Engineer: The target is the DUF3764 domain-containing protein from Prochlorococcus marinus: MTRKITTLISFNIETKFEEWIKIFDSKESDLRHSEFDIKTLFRGLSKDDPKKFICINQATEANIQKFVKANSKWIKIHKVNFSYMEESSWI

The starting minibinder is: SEEETVMDAFVEGMSRIMDKRGVPRSKTFARMIVIMNVWEKFKEVYDVSEIYNLGLPRKELEDVLEEKAKKFLKKNPEFLKIIEIIRRN

Predicted complex (target, then binder):
Amino acid sequence: MTRKITTLISFNIETKFEEWIKIFDSKESDLRHSEFDIKTLFRGLSKDDPKKFICINQATEANIQKFVKANSKWIKIHKVNFSYMEESSWI
Amino acid sequence: SEEETVMDAFVEGMSRIMDKRGVPRSKTFARMIVIMNVWEKFKEVYDVSEIYNLGLPRKELEDVLEEKAKKFLKKNPEFLKIIEIIRRN
Repeated sequence: MTRKITTLISFNIETKFEEWIKIFDSKESDLRHSEFDIKTLFRGLSKDDPKKFICINQATEANIQKFVKANSKWIKIHKVNFSYMEESSWI
Repeated sequence: SEEETVMDAFVEGMSRIMDKRGVPRSKTFARMIVIMNVWEKFKEVYDVSEIYNLGLPRKELEDVLEEKAKKFLKKNPEFLKIIEIIRRN
């Protein structure tokens, strides 16, 4: 219940990285993540695929669920592309 | 709230559907994002207050929402395609 997991997520962005990263690194994004104690450890762009974005997060599973429940519309507005989404979790 | 109660049971029902379809539980972000996208469309079709007013104990409510979610997915196969994609990726 209280164990934090490390999650690697990749997905395609629909805008240029320079535009996407302004959203991802924004104060609004920081506040939404910090409300649920979600810590971003890394984020970047694939050198081989300029649309492929990766981030590595650390949080409890429960807080990830709460984050998505609270922010599902915000996530959808920013056009996370499910067709290319990959996820793995590590302890 | 009535909506949160039904939504939480819907999340559990959808989680069971994804489990049965072989989507790893470790894909916590992907599963929840899909579930919430389905939920937003589901409540355009189903009356949340009517479901709440059935007065069911939580476990029975979860069973009802799992069944209703199955029917909804059958009529909205684009979500089934997304579930398969996250299963494979």

Analyst: All structures and outcomes here are computed rather than measured, with each effect judged by comparing predicted interfaces.

Engineer: What do R25→K and F29→Q do together in the binder?

Analyst: This variant comes out behind in the prediction, so the starting design remains the baseline. F29, in the binder's second helix, lies against target T7, I9, I64, F67 and E87. Glutamine keeps the backbone hydrogen bond to E87, but packs only against I9 and I64. Loop position 25 merely loses a glancing contact with target E61. Losing an aromatic ring from a largely hydrophobic site is the likelier cause, though the mutations are not separated.

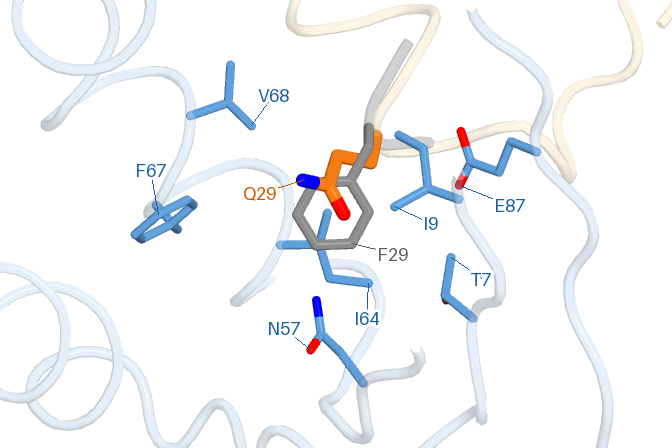
F29→Q beside target I9, I64, F67 and E87, with the old side chain gray, the new one orange and target residues blue, as in every close-up. Each close-up shows one of several predicted models, with close polar atoms joined by dashes; the discussion ignores those that don't recur across predictions.

Engineer: How does I33→L fare, further along that helix?

Analyst: It is expected to enhance affinity and becomes the baseline. Both side chains touch target V68 and F82, but leucine trades M85 for S72 and I75. Binder F29 also shifts its contacts from target T7 and E87 toward I75 and M85. Branching farther from the backbone may help these neighbors fit the hydrophobic surface together.

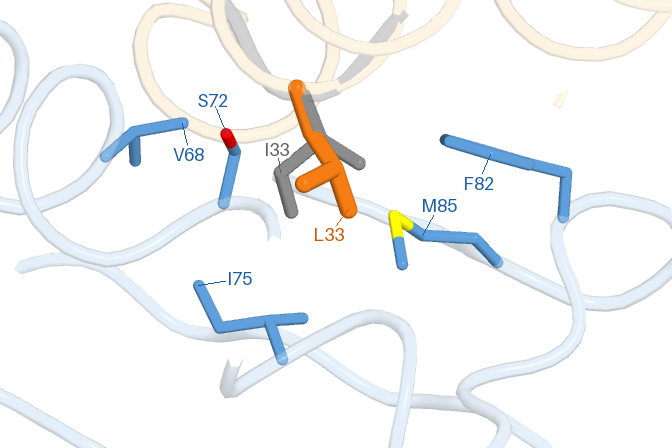
I33→L among target V68, S72, I75, F82 and M85.

Engineer: What about F29→M?

Analyst: The prediction puts it behind, and phenylalanine stays. Methionine holds on to target I9, I64 and the E87 backbone bond, but loses F67, V68, I75 and M85. Hydrophobicity alone seems insufficient: a slim, flexible chain covers less of this site than a ring does.

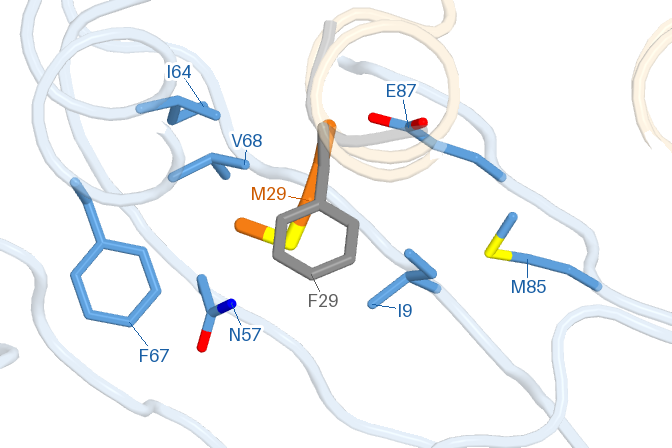
F29→M with target I9, I64, F67, V68 and M85.

Engineer: Suppose A30→H is combined with I85→Y, in the binder's fifth helix.

Analyst: Predicted affinity is about level, so neither is kept. Histidine retains alanine's backbone bond to target E87, packs against M85 and hydrogen-bonds to the backbone of F82 and M85. Tyrosine trades contact with target S83 for packing and a hydrogen bond at Y84. However, binder F29 loses target I75, and binder E40 loses its salt bridge to target K73. These changes may cancel, and new hydrogen bonds often just replace bonds to water.

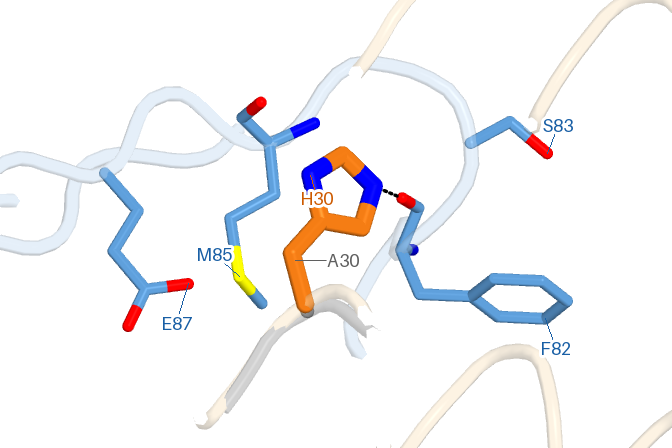
A30→H near target F82, S83, M85 and E87.

Engineer: And D8→L with I85→S?

Analyst: That pair is expected to reduce affinity, and the baseline stands. D8, in the first helix, forms a salt bridge with target K69, which uncharged leucine only grazes. Serine gives up isoleucine's contact with target S83 and scarcely reaches Y84, while binder N89 loses its hydrogen bond to the target M85 backbone. The lost charge pair is a plausible cause, but either mutation could contribute.

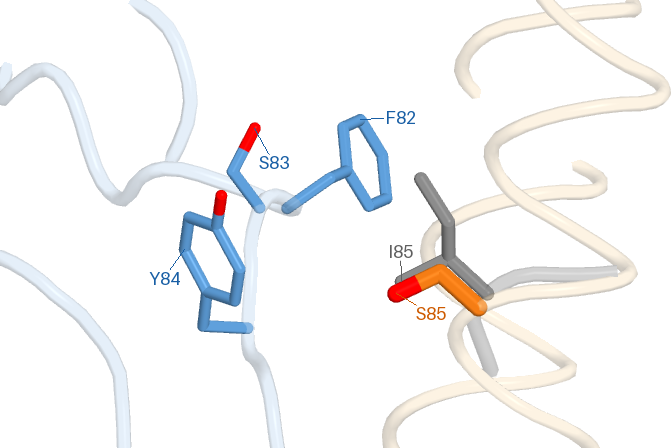
I85→S beside target F82, S83 and Y84.

Engineer: What happens with T28→R, at the start of the second helix?

Analyst: It falls far behind in the prediction and is dropped. Threonine hydrogen-bonds to target E61 and nestles against I64 and Q65. Arginine forms a salt bridge with E61 and reaches target I5 and S89, but leaves I64 and Q65. Binder S26 also loses its backbone bond to target S89. The long side chain probably disturbs a close fit that the new charge pair cannot make up for.

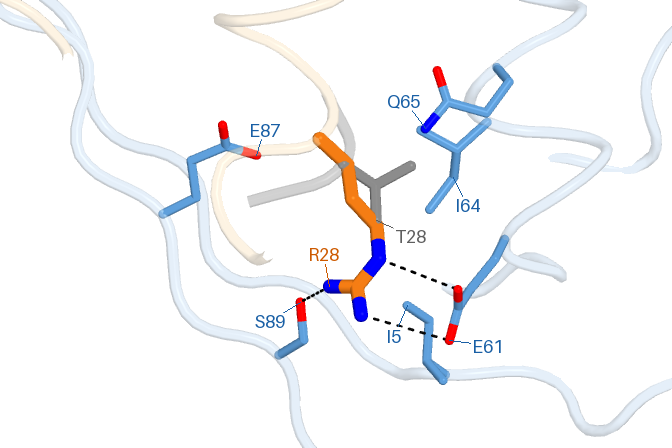
T28→R with target I5, E61, I64, Q65 and S89.

Engineer: Where does M36→S land?

Analyst: Behind the baseline in the prediction, so methionine is retained. From the second helix, M36 rests on target V68, K69 and S72, whereas serine hardly reaches them. This position appears to need enough length to bury nonpolar surface against the target helix.

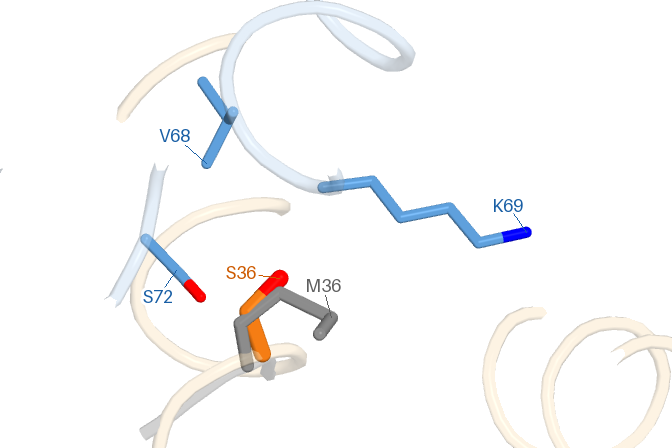
M36→S facing target V68, K69 and S72.

Engineer: How about M32→W, one helical turn earlier?

Analyst: It is expected to reduce affinity sharply and is not carried forward. Tryptophan touches the same target residues as methionine, Q65, V68 and K69, so the contacts do not explain the drop. A bulky, rigid ring may fit poorly between helices where methionine can bend.

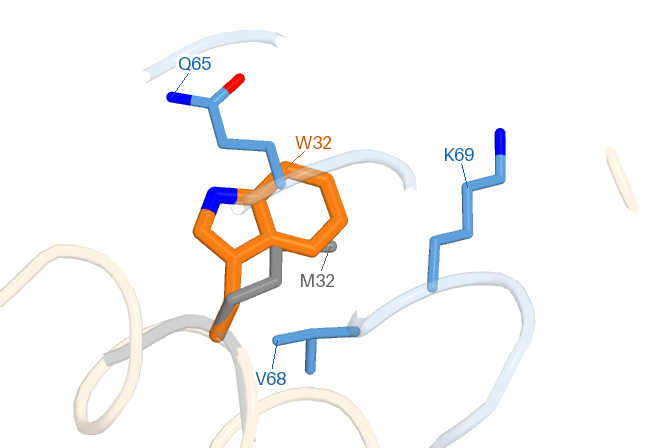
M32→W against target Q65, V68 and K69.

Engineer: What does F29→Y do?

Analyst: It roughly ties in the prediction, leaving the baseline unchanged. Tyrosine keeps target I9, I64 and F67, adds packing with T7 and E87, and hydrogen-bonds to N57 on a target strand. It also loses V68, I75 and M85, although binder L33 picks up M85. The new polar contact and altered packing seem to balance.

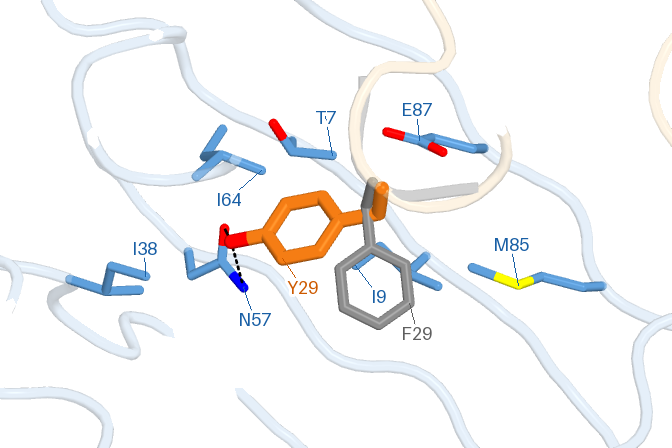
F29→Y among target T7, I9, N57, I64 and E87.

Engineer: And F29→W?

Analyst: This variant comes out ahead in the prediction and is the new baseline. Tryptophan keeps phenylalanine's contacts with target I9, I64, F67 and V68, lets go of I75 and M85, and adds T7, I38, N57 and E87. Its ring NH can donate the hydrogen bond seen with N57. Tyrosine bonds there too without a gain, so the advantage probably involves the larger ring filling the site more fully.

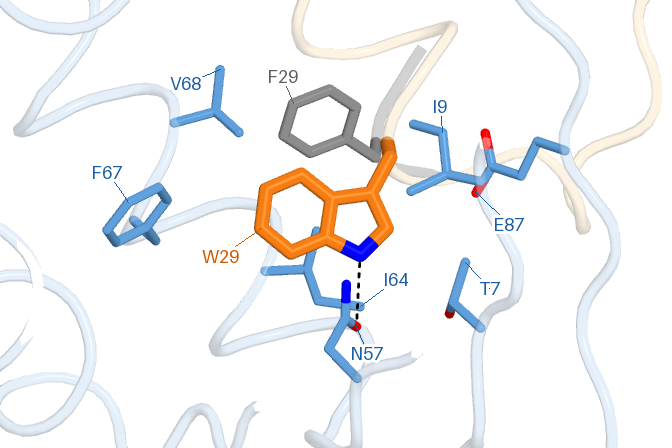
F29→W among target T7, I9, N57, I64, F67 and V68.

Engineer: What comes of S26→G together with L33→I?

Analyst: The pair is expected to enhance affinity, and both mutations join the baseline. Glycine, in the loop before the second helix, preserves the backbone bond to target S89. Isoleucine keeps target V68, I75 and F82 but loses M85. Binder N89 gains a hydrogen bond to the target S83 backbone, and binder K43 no longer sits near the like charge of target K73. Glycine may relax the loop, or the earlier preference for leucine may not hold beside W29. Neither mutation can be credited alone.

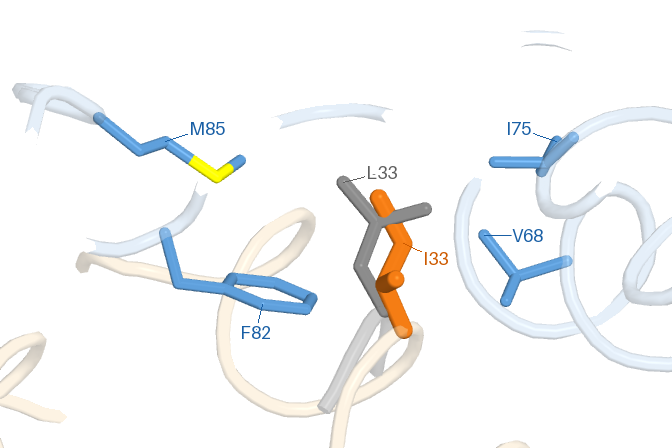
L33→I with target V68, I75, F82 and M85.

Engineer: Does V11→A in the first helix change anything?

Analyst: Predicted affinity hardly moves, and valine stays. It packs against target K69, which alanine only brushes. That contact seems dispensable, perhaps because binder D8, M32 and M36 also engage this lysine.

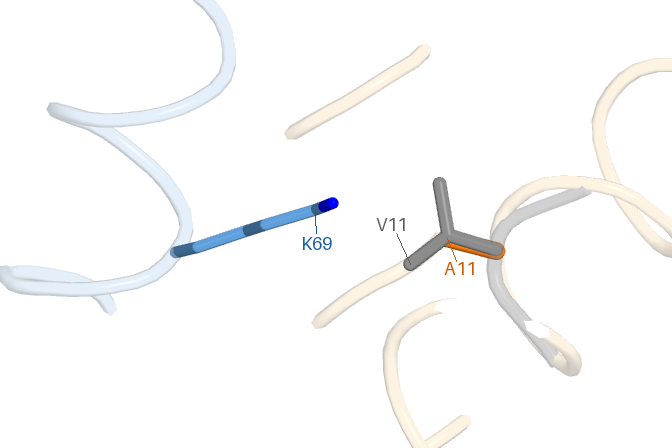
V11→A beside target K69.

Engineer: What about N37→D in the second helix?

Analyst: The prediction is essentially unchanged, so the baseline keeps asparagine. Both residues only skim target K76 and F82. Aspartate could in principle pair with the lysine, but no salt bridge appears, suggesting that a nearby opposite charge is not enough.

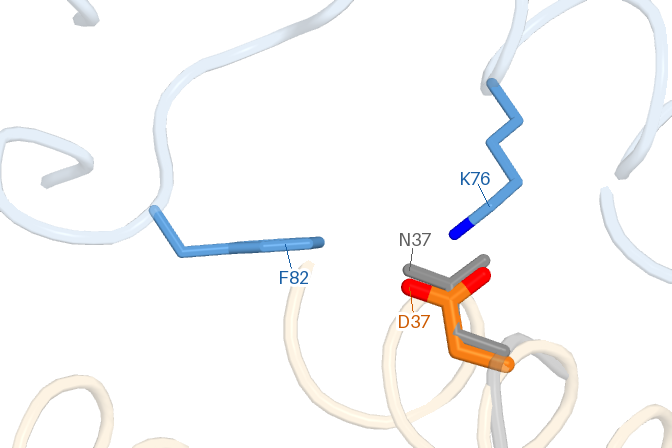
N37→D near target K76 and F82.

Engineer: How does I82→A in the fifth helix compare?

Analyst: It comes out about even in the prediction and is not adopted. Isoleucine touches target F82, while alanine has no consistent contact. Binder I33 and V34 also meet that ring, which may make this contact redundant.

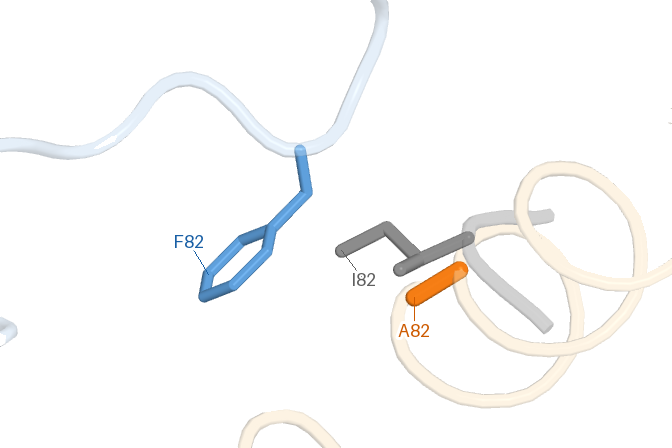
Binder I82→A beside target F82.

Engineer: What is the effect of M32→D?

Analyst: A large loss of affinity is expected, so methionine remains. Aspartate still touches target Q65 and V68, but loses K69 instead of pairing with it. Placing a short, charged group against hydrophobic V68 probably costs water contacts without offering anything in return.

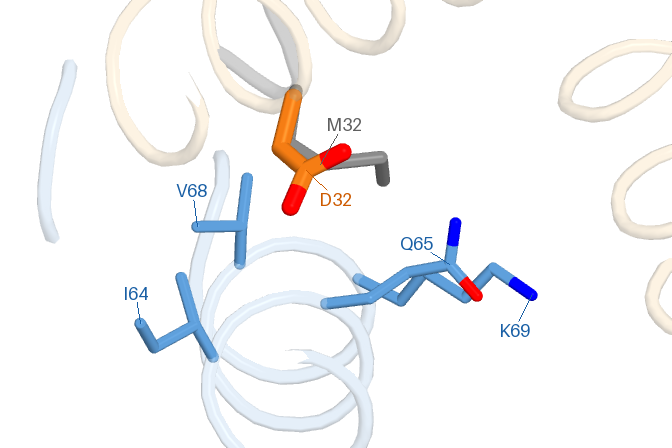
M32→D with target I64, Q65, V68 and K69.

Engineer: And I85→Q by itself?

Analyst: The prediction shows no clear difference, and the baseline holds. Glutamine loses the contact with target S83. Binder V34 and I82 also lose target F82, and binder N89 loses its bond to target S83. This edge of the interface appears tolerant, which hints that D8→L is the costlier partner of I85→S, without establishing it.

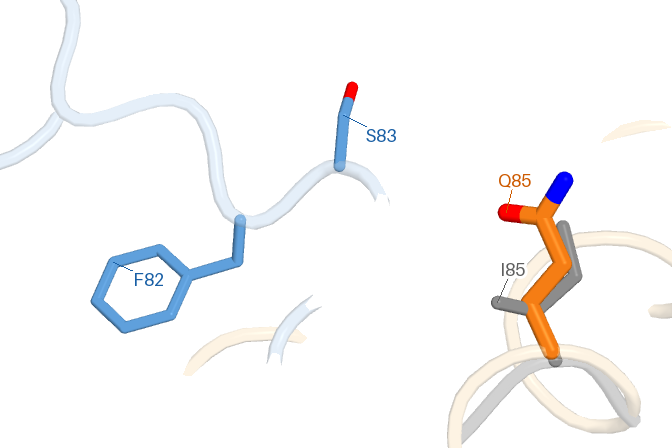
I85→Q near target F82 and S83.

Engineer: How do I33→T and M36→Y fare together?

Analyst: They come out far behind in the prediction, and neither is kept. Threonine retains target F82 but loses V68 and I75. Tyrosine touches target V68, K69 and S72, as methionine does. Target K69 gains a salt bridge with binder E4 but loses binder V11 and M32. Reduced hydrophobic cover at 33, crowding at 36, or both could be responsible.

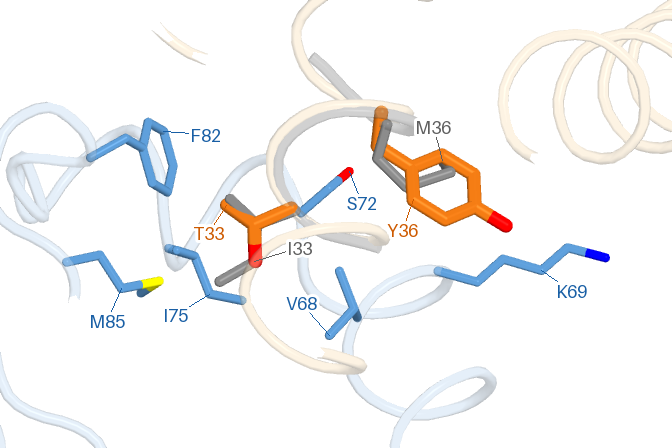
I33→T and M36→Y with target V68, K69, S72, I75 and F82.

Engineer: What about K27→R with M32→Y?

Analyst: This variant is expected to reduce affinity greatly, so the baseline is unchanged. In the binder loop, arginine packs against target E87 just as lysine does. Tyrosine keeps target Q65 and V68 and hydrogen-bonds to E61, but loses K69. Given the tryptophan and aspartate results, position 32 is the likelier culprit, though this pair does not isolate it.

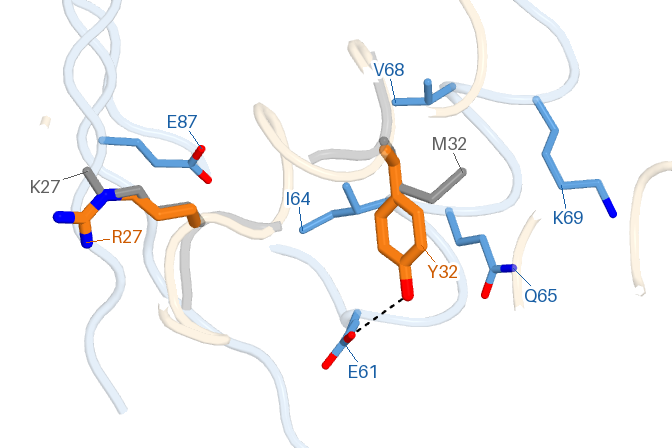
K27→R and M32→Y with target E61, Q65, V68, K69 and E87.

Engineer: Which design is best overall?

Analyst: The one carrying S26→G and F29→W, with position 33 back at isoleucine. It comes out far ahead of the start in the prediction, and its modelled interface is confident.

Its sequence is: SEEETVMDAFVEGMSRIMDKRGVPRGKTWARMIVIMNVWEKFKEVYDVSEIYNLGLPRKELEDVLEEKAKKFLKKNPEFLKIIEIIRRN

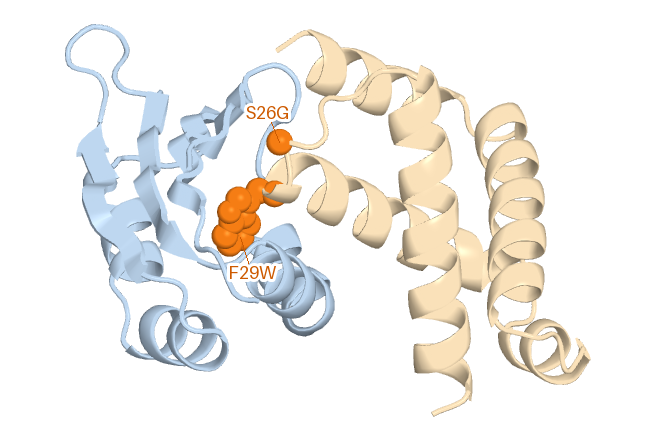
The whole final complex, with the target pale blue, the binder pale orange and side chains that differ from the start as orange spheres.

Engineer: What does this target want from a binder?

Analyst: The predictions favor an interface carried by the binder's second helix. Position 29 suits a large aromatic, best of all tryptophan, which packs among target I64, F67 and V68 and hydrogen-bonds to N57. Compact T28 suits target E61 and I64. Flexible methionines at 32 and 36 cover target V68 and K69, and isoleucine or leucine at 33 spans V68, I75 and F82.

Around this core, the favored design has G26 bonding through its backbone to target S89, and residues 28 to 30 doing likewise with E87. The salt bridge from binder D8 to target K69 looks worth keeping, while binder positions 11, 37, 82 and 85 appear more forgiving.

The predictions argue against arginine at 28, slimmer nonaromatic side chains at 29, bulky rings or aspartate at 32, serine at 36, and threonine at 33 combined with tyrosine at 36. They favor a close hydrophobic fit over extra polar bonds gained at its expense.